# Shaping a nanobody against a Bacillus integrase

The target was a site-specific integrase from an unclassified Bacillus, possibly a single domain of it. Its binding site spanned helices and loops, with aromatic and aliphatic side chains interspersed with charged ones.

Target sequence: MFLEKLFPHDKKLSIHTVKAYRSDAKTLLSFLTDHSLSFRDIGFPEVKAYNKFIKEKHPAKSSIRKLEVFRRVLDFGYETQFYKAHLSTWISKPISKKG

Starting nanobody: QVQLQESGGGLVQAGGSLRLSCAASGYSDSALGSGWYRQAPGKEREFVAAIPIDGGTKYADSVKGRFTISRDNAKNTVYLQMNSLKPEDTAVYYCAALRIAEGLATYWGQGTQVTVSS

The two are predicted to dock like this:
């Protein structure tokens, strides 16, 4: 039932949003693979590199969503002590460097 | 509602083995990363092992070579194989997962007790 797909996400993400987030996660994974890195290798230089890569390669709206996915991954890593540093602070702070 | 449920804890003698499971119940189909924590009485919760979606696992130094984290995506379940158990491994073990479909949220299980007798 097509309309039944709507009621599970009146408080949840739509299927289109979930697909977009999965694509954003694949973008991050491809970046790491292309640089011979895994998630455990991410430090501040890698956060800066990914942020630059996304902003240079993608439109503003897509960049925001892709960086939000990245921030959430870094936050999870920090919360679970996978990362010792709070890496998302480079992303989540207001970026006042406008030029 | 998505919930994580740990199972497989119990009482085991030193040198023995246990396999913990962390199953996602409810409506959910993927995790960007999953991990295991443990907390012994009077101590802070500590990291044990993690498996991100790319499979690049990480372990605490105290469990390397003895514990193995793995994932069965078809069952939406993460495992912790614990071998060569020591009394200092005694703790409540918690799983955690970052899930896409539930708004990129972190989910925690309720914990399972592991007790290793000397």
């Amino acid at each position: 039932m097509f309309l039944e797909k709507l009621f599970p996400h009146d408080k949840k993400l739509s299927i289109h949003t979930v697909k977009a987030y999965r694509s954003d996660a694949k973008t991050l994974l491809s970046f790491l693979t292309d640089h011979s890195l895994s998630f455990r290798d991410i430090g501040f230089p890698e956060v800066k590199a990914y942020n630059k890569f996304i902003k240079e390669k993608h439109p503003a709206k897509s960049s925001i969503r892709k960086l939000e996915v990245f921030r959430r991954v870094l936050d999870f890593g920090y919360e679970t002590q996978f990362y010792k540093a709070h890496l998302s602070t480079w992303i989540s702070k207001p970026i006042s460097k406008k030029g | 509602q998505v919930q994580l449920q740990e199972s497989g804890g119990g009482l085991v003698q030193a040198g023995g083995s246990l396999r913990l499971s962390c199953a996602a119940s409810g409506y959910s189909d993927s995790a960007l990363g999953s991990g295991w924590y443990r907390q012994a009485p009077g101590k802070e919760r500590e990291f044990v092992a993690a498996i991100p979606i790319d499979g690049g696992t990480k372990y605490a130094d105290s469990v390397k070579g003895r514990f193995t984290i793995s994932r069965d995506n078809a069952k939406n379940t993460v495992y912790l194989q614990m071998n060569s158990l020591k009394p200092e491994d005694t703790a409540v073990y918690y799983c955690a997962a970052l899930r896409i479909a539930e708004g990129l949220a972190t989910y925690w299980g309720q914990g399972t007790q592991v007790t290793v007798s000397s």

Structures and outcomes alike came from computation, not laboratory measurement. Residues were numbered sequentially along each chain, not by an antibody scheme. Each trial modified the incumbent, the best design so far, and replacements were carried forward only where stated.

## 1. T57Q/K58D

In CDR2, the T57 backbone hydrogen-bonded to target R40, while K58 lay against target F82 and bonded to its backbone. T57Q/K58D probably made no difference to predicted binding. Q57 kept the backbone bond, but D58 only grazed the target, suggesting that the lysine contacts were dispensable.

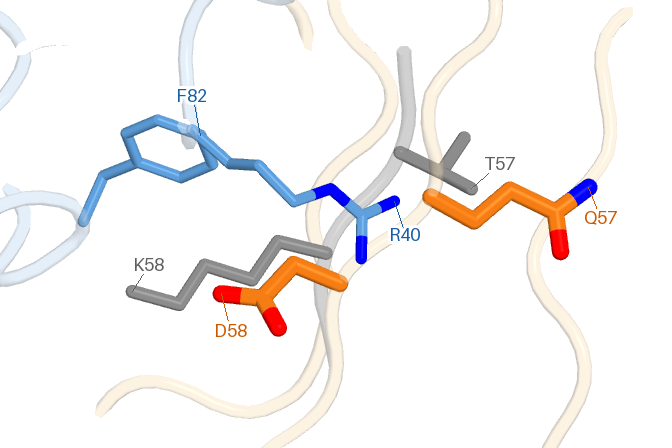
T57Q/K58D beside target R40 and F82, with old side chains gray, new ones orange and target residues blue. Here and below, any dashes link polar atoms that lie close in one sampled model; the text follows the consensus of the predictions, so the two can differ.

## 2. G33R

G33 in CDR1 only brushed target F76. With G33R, predicted binding got worse. The variant could not be placed reliably, perhaps because this nonpolar patch offered nothing to offset a buried charge.

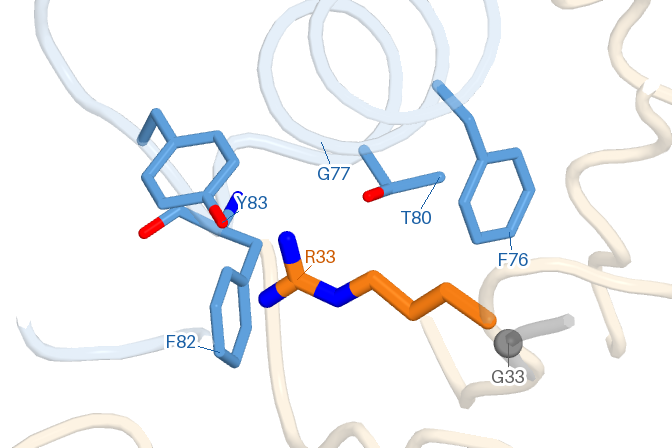
G33R laid onto the earlier pose, near target F76, T80 and F82.

## 3. S28D/G33F

In CDR1, S28 lacked a lasting contact and G33 skimmed target F76. The computed verdict on S28D/G33F was a large gain, making it the incumbent.

F33 nestled among target F39, V73, F76, F82 and Y83, the pose shifted, and binder I53 reached target L29. D28 found no steady partner, so filling this hydrophobic pocket was the likelier cause, though neither replacement was tested alone.

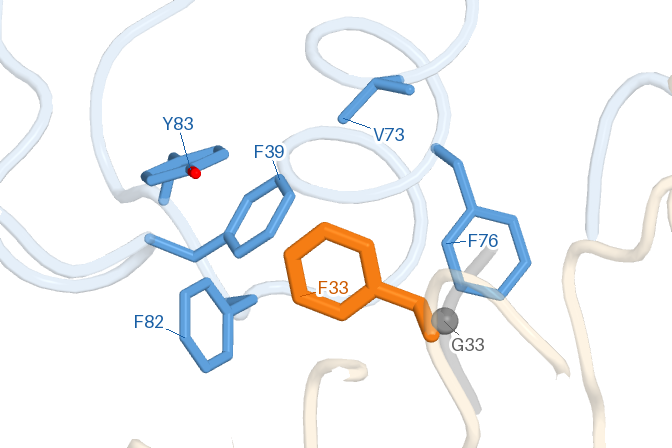
G33F among target F39, V73, F76, F82 and Y83.

## 4. F33E/A97V

F33 occupied that pocket, and A97 in CDR3 lightly touched target F76. The binder bearing F33E/A97V was predicted to fall far below the incumbent. No dependable pose emerged. Burying a carboxylate was plausibly costly, although V97 may have contributed.

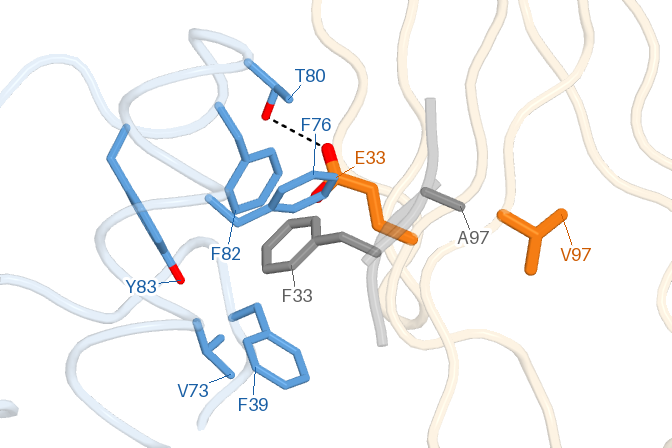
F33E/A97V near target F39, F76 and F82.

## 5. G56S

G56 in CDR2 made glancing contact with target R40 and F82. G56S probably left the modelled binder holding the target more tightly, and it joined the incumbent.

S56 hydrogen-bonded to the backbone of target F39 and R40, so its small hydroxyl group likely helped anchor the loop. Elsewhere, binder A96 met target F76 and binder L32 left target A25.

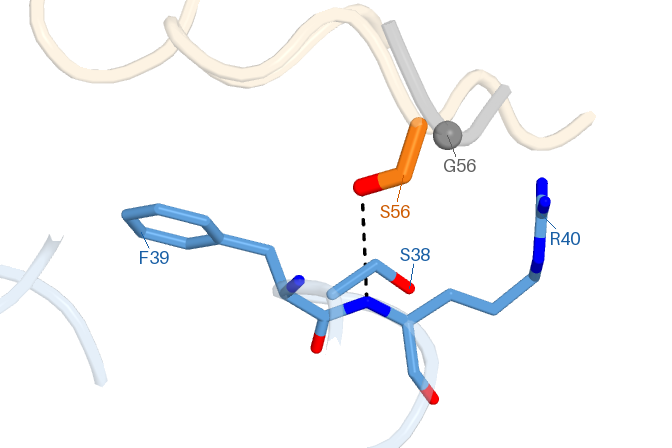
G56S beside target S38, F39 and R40.

## 6. I53L/L104I

I53 in CDR2 rested on target L29 and F39; L104 in CDR3 touched target Y21, V69 and R72. I53L/L104I probably left predicted binding unchanged. Both isomers kept those partners, as might be expected from their similar chemistry, although binder S56 lost its bond to target F39.

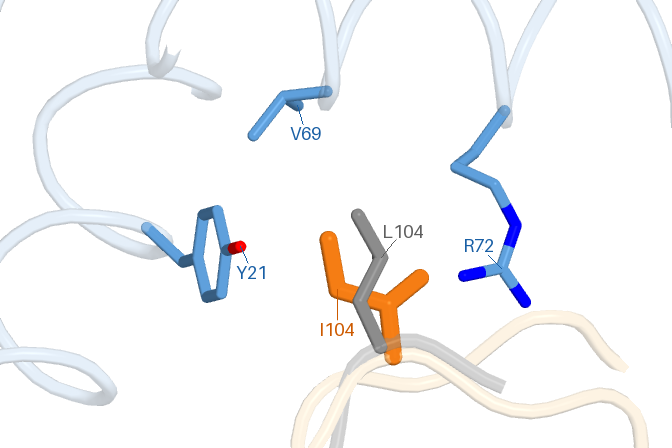
L104I beside target Y21, V69 and R72.

## 7. T57M

T57 bonded to target R40 through its backbone. With T57M, predicted binding stayed about where it was. M57 lost the bond and merely skirted target R40 and F82, suggesting that this position contributed little.

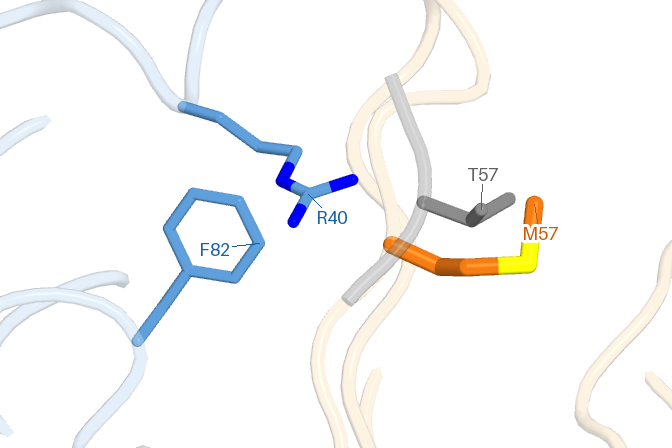
T57M near target R40 and F82.

## 8. I53Y/T57R

I53 bridged target L29 and F39, while T57 bonded to target R40. The computed verdict on I53Y/T57R was a loss. Y53 retained only L29, R57 lost the backbone bond, and binder S56 released target F39. Tyrosine may have been too bulky, or arginine unwelcome beside the positive R40.

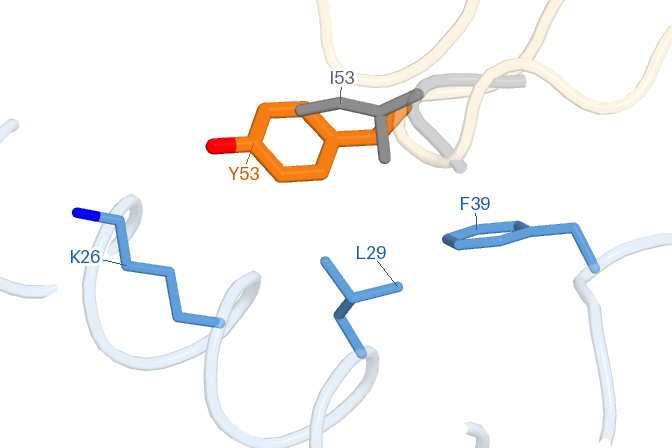
I53Y near target K26, L29 and F39.

## 9. L104I

L104 lay against target Y21, V69 and R72, its backbone bonded to R72. The binder bearing L104I was predicted to perform like the incumbent. I104 lost only Y21, apparently an affordable contact to give up.

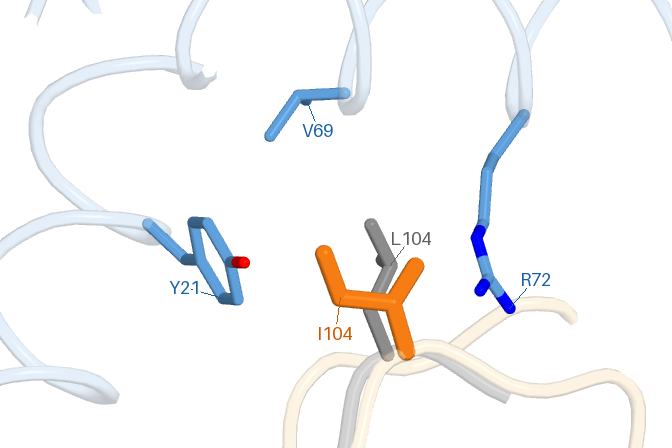
L104I with target Y21, V69 and R72.

## 10. D28T/A101S

D28 grazed target R22, and A101 in CDR3 grazed target V18. D28T/A101S probably left the modelled binder holding on about as tightly. T28 had no stable partner and S101 remained marginal, which likely explained the tolerance.

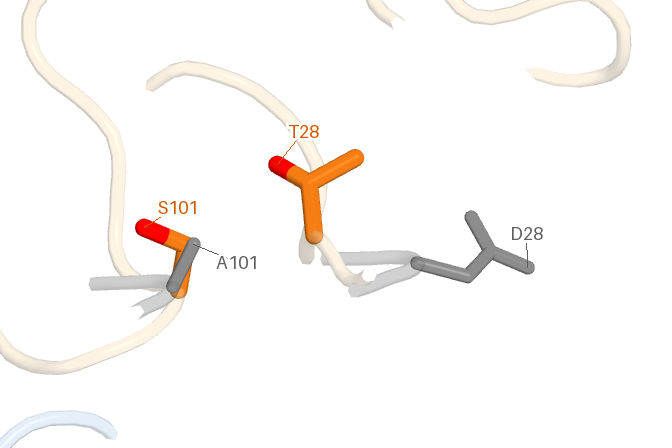
D28T/A101S, with no target residue close enough to draw.

## 11. L104V

L104 still touched target Y21, V69 and R72. L104V probably made no difference to predicted binding. The shorter valine lost V69 but kept Y21 and the backbone bond to R72, suggesting that the exact aliphatic shape mattered little.

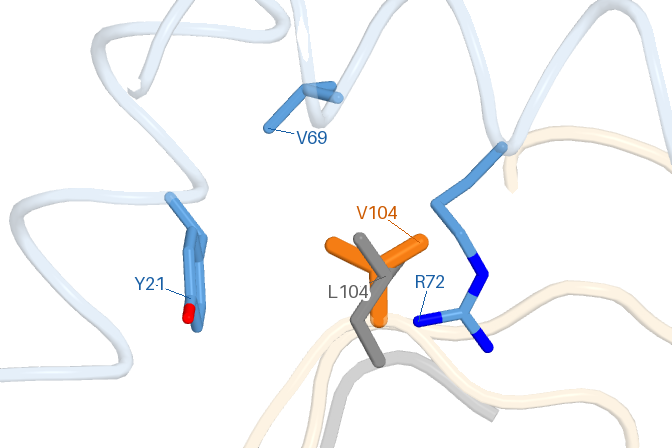
L104V beside target Y21, V69 and R72.

## 12. R99I/A105W

In CDR3, R99 had no steady partner and A105 scarcely reached target R72. With R99I/A105W, predicted binding got better, and both replacements entered the incumbent.

W105 lay against target H9, D10 and K12, while I99 made no lasting contact. Among other changes, binder I100 gained a backbone bond to target R22, and binder T106 met target F7. The benefit could have come from the broad indole ring or from an indirect effect of I99 on the loop.

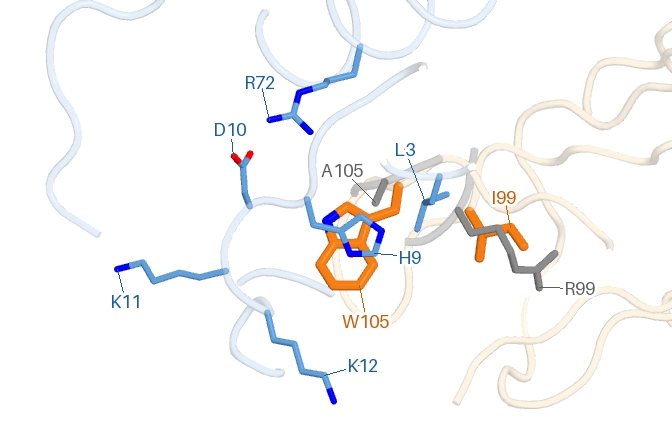
R99I/A105W with target H9, D10, K12 and R72.

## 13. F33I

F33 contacted target F39, V73, F76, F82 and Y83. The computed verdict on F33I was neutral. I33 reached only F39 and F76, implying that a substantial nonpolar side chain could suffice without being aromatic.

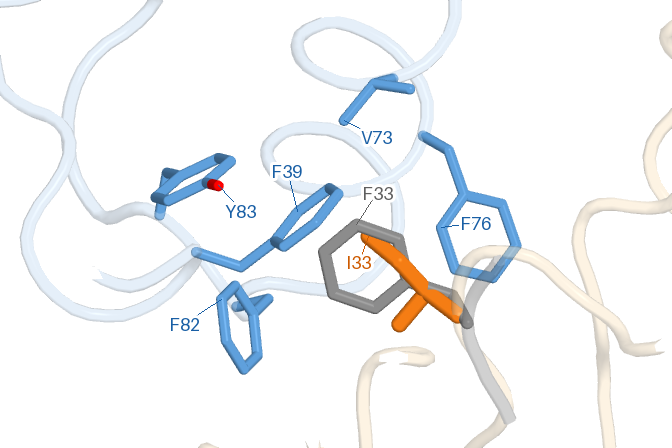
F33I among target F39, V73, F76, F82 and Y83.

## 14. D29L/L32M

In CDR1, D29 formed a salt bridge with target R22, and L32 touched target A25. The binder bearing D29L/L32M was predicted to roughly match the incumbent. M32 kept A25, while L29 gave up the salt bridge. That bridge may have been worth little, or contacts gained elsewhere compensated.

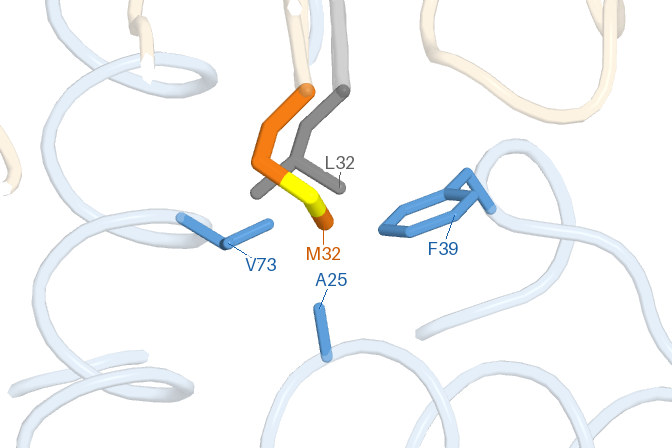
L32M near target A25, F39 and V73.

## 15. I100F/Y107A

In CDR3, I100 sat against target V18, Y21 and R22, and Y107 against target L3. I100F/Y107A probably left the modelled binder holding on less tightly.

The pose shifted, with F100 touching target R22 and A25 and A107 finding no partner. Backbone bonds from binder positions 100 and 102 to target R22 and L13, respectively, disappeared. An ill-fitting ring, the lost tyrosine or both may have displaced CDR3.

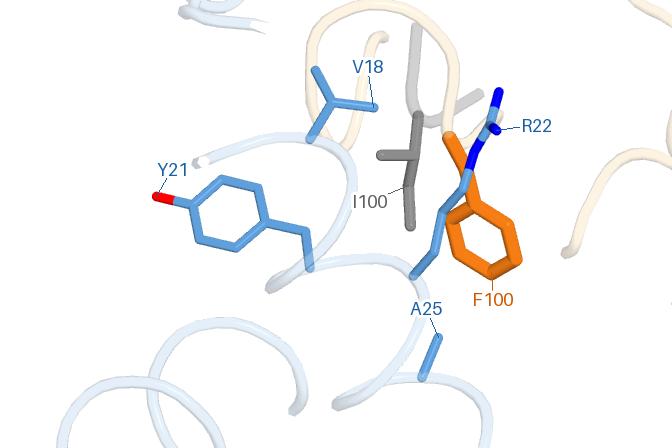
I100F beside target V18, Y21, R22 and A25.

## 16. F33V/A101D

F33 filled the hydrophobic pocket, while A101 skimmed target V18 and R22. F33V/A101D was predicted to impair binding severely. V33 retained only target F76, D101 brushed V18, and binder E102 lost its bond to target L13. Valine may have been too small, although the new charge could also have disturbed CDR3.

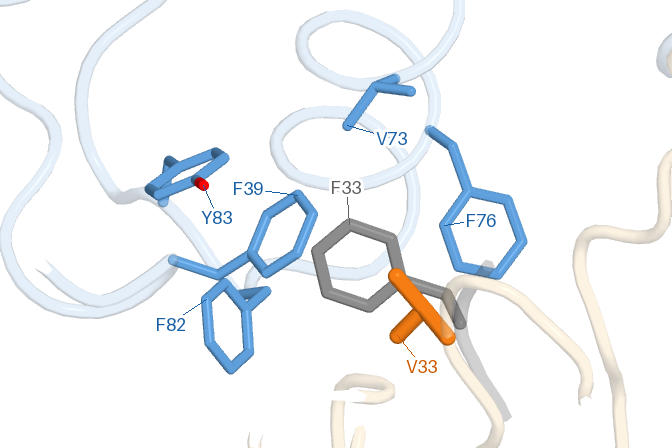
F33V among target F39, V73, F76, F82 and Y83.

## 17. Y107P

Y107 leaned on target L3. With Y107P, predicted binding got worse. P107 lost that contact, and binder I100, E102 and L104 lost their backbone bonds to the target. Proline restricts the backbone and lacks an amide hydrogen, so it plausibly distorted the loop besides removing the ring.

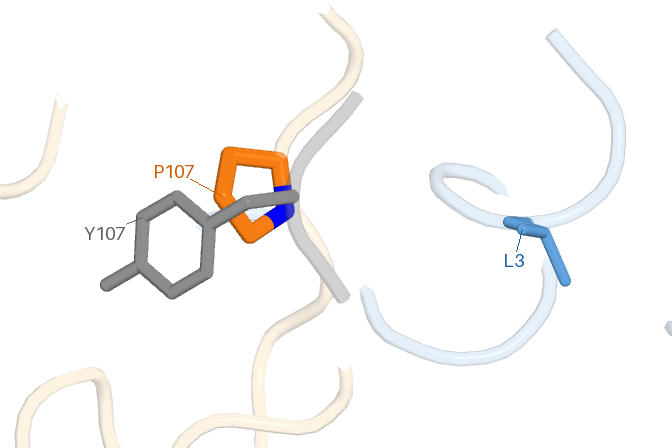
Y107P beside target L3.

## 18. A101G/W105G

A101 lay at the fringe of target V18 and R22, while W105 covered target H9, D10 and K12. The computed verdict on A101G/W105G was neutral.

Both glycines made only faint contact, but binder L104 gained a backbone bond to target D10. Added flexibility may have compensated for the missing ring, or tryptophan mattered less than its contacts suggested.

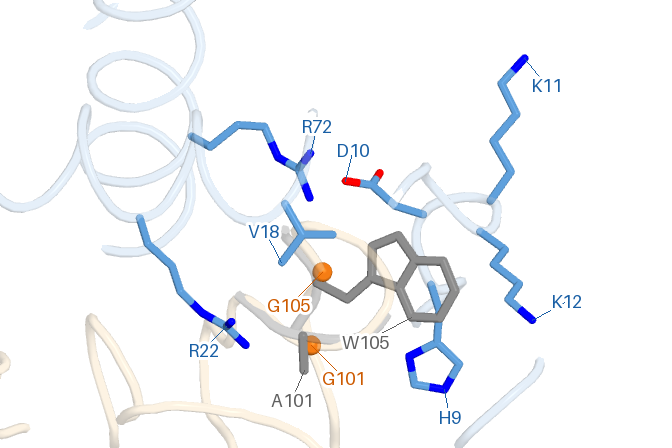
A101G/W105G near target H9, D10, K12, V18 and R22.

## 19. I100V/A101V

I100 touched target V18, Y21 and R22, while A101 only brushed V18 and R22. The binder bearing I100V/A101V was predicted to underperform the incumbent. V100 kept its backbone bond but lost V18, and V101 stayed peripheral. Shorter reach at 100 was a plausible cause, as was awkward branching at 101.

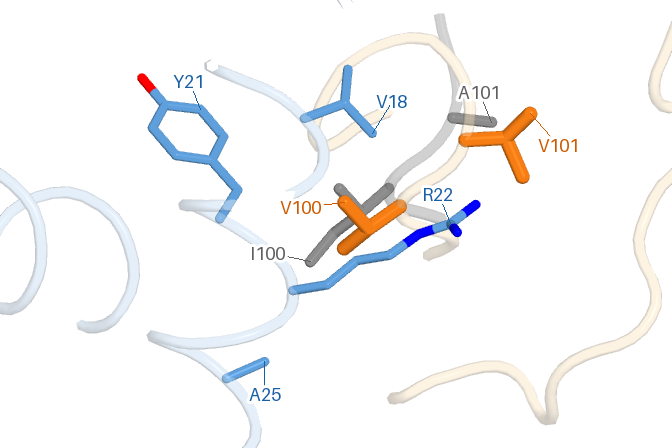
I100V/A101V beside target V18, Y21, R22 and A25.

## What this target wanted from a binder

The best design came from trial 12 and carried S28D/G33F/G56S/R99I/A105W. It was predicted to bind far better than the start, with a confidently modelled interface.

Final sequence: QVQLQESGGGLVQAGGSLRLSCAASGYDDSALFSGWYRQAPGKEREFVAAIPIDGSTKYADSVKGRFTISRDNAKNTVYLQMNSLKPEDTAVYYCAALIIAEGLWTYWGQGTQVTVSS

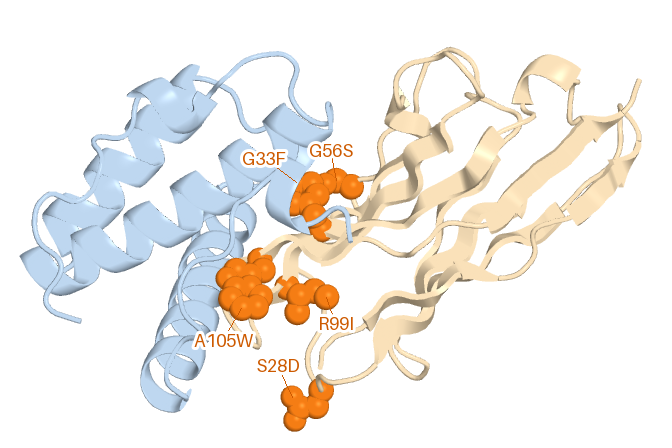
The final complex, with the target pale blue, the binder pale orange and side chains differing from the start as orange spheres.

The predictions favored a substantial hydrophobic side chain, phenylalanine or isoleucine, at binder position 33, facing target F39 and F76. In CDR2, they favored isoleucine or leucine at 53 against target L29 and F39, and serine at 56 to bond with the target backbone. Binder Y37, F47, P52 and L98 also lined the interface but were never varied.

In CDR3, they favored isoleucine at 100 against target V18, Y21 and R22, tyrosine at 107 against target L3, and a loop shape that preserved its backbone bonds. Position 104 accepted leucine, isoleucine or valine, and 28, 29, 32, 58 and 105 tolerated change.

The predictions argued against arginine at 33 and proline at 107. Less certainly, because these replacements came in pairs, they disfavored glutamate or valine at 33, tyrosine at 53 with arginine at 57, resizing I100, aspartate or valine at 101, and alanine at 107.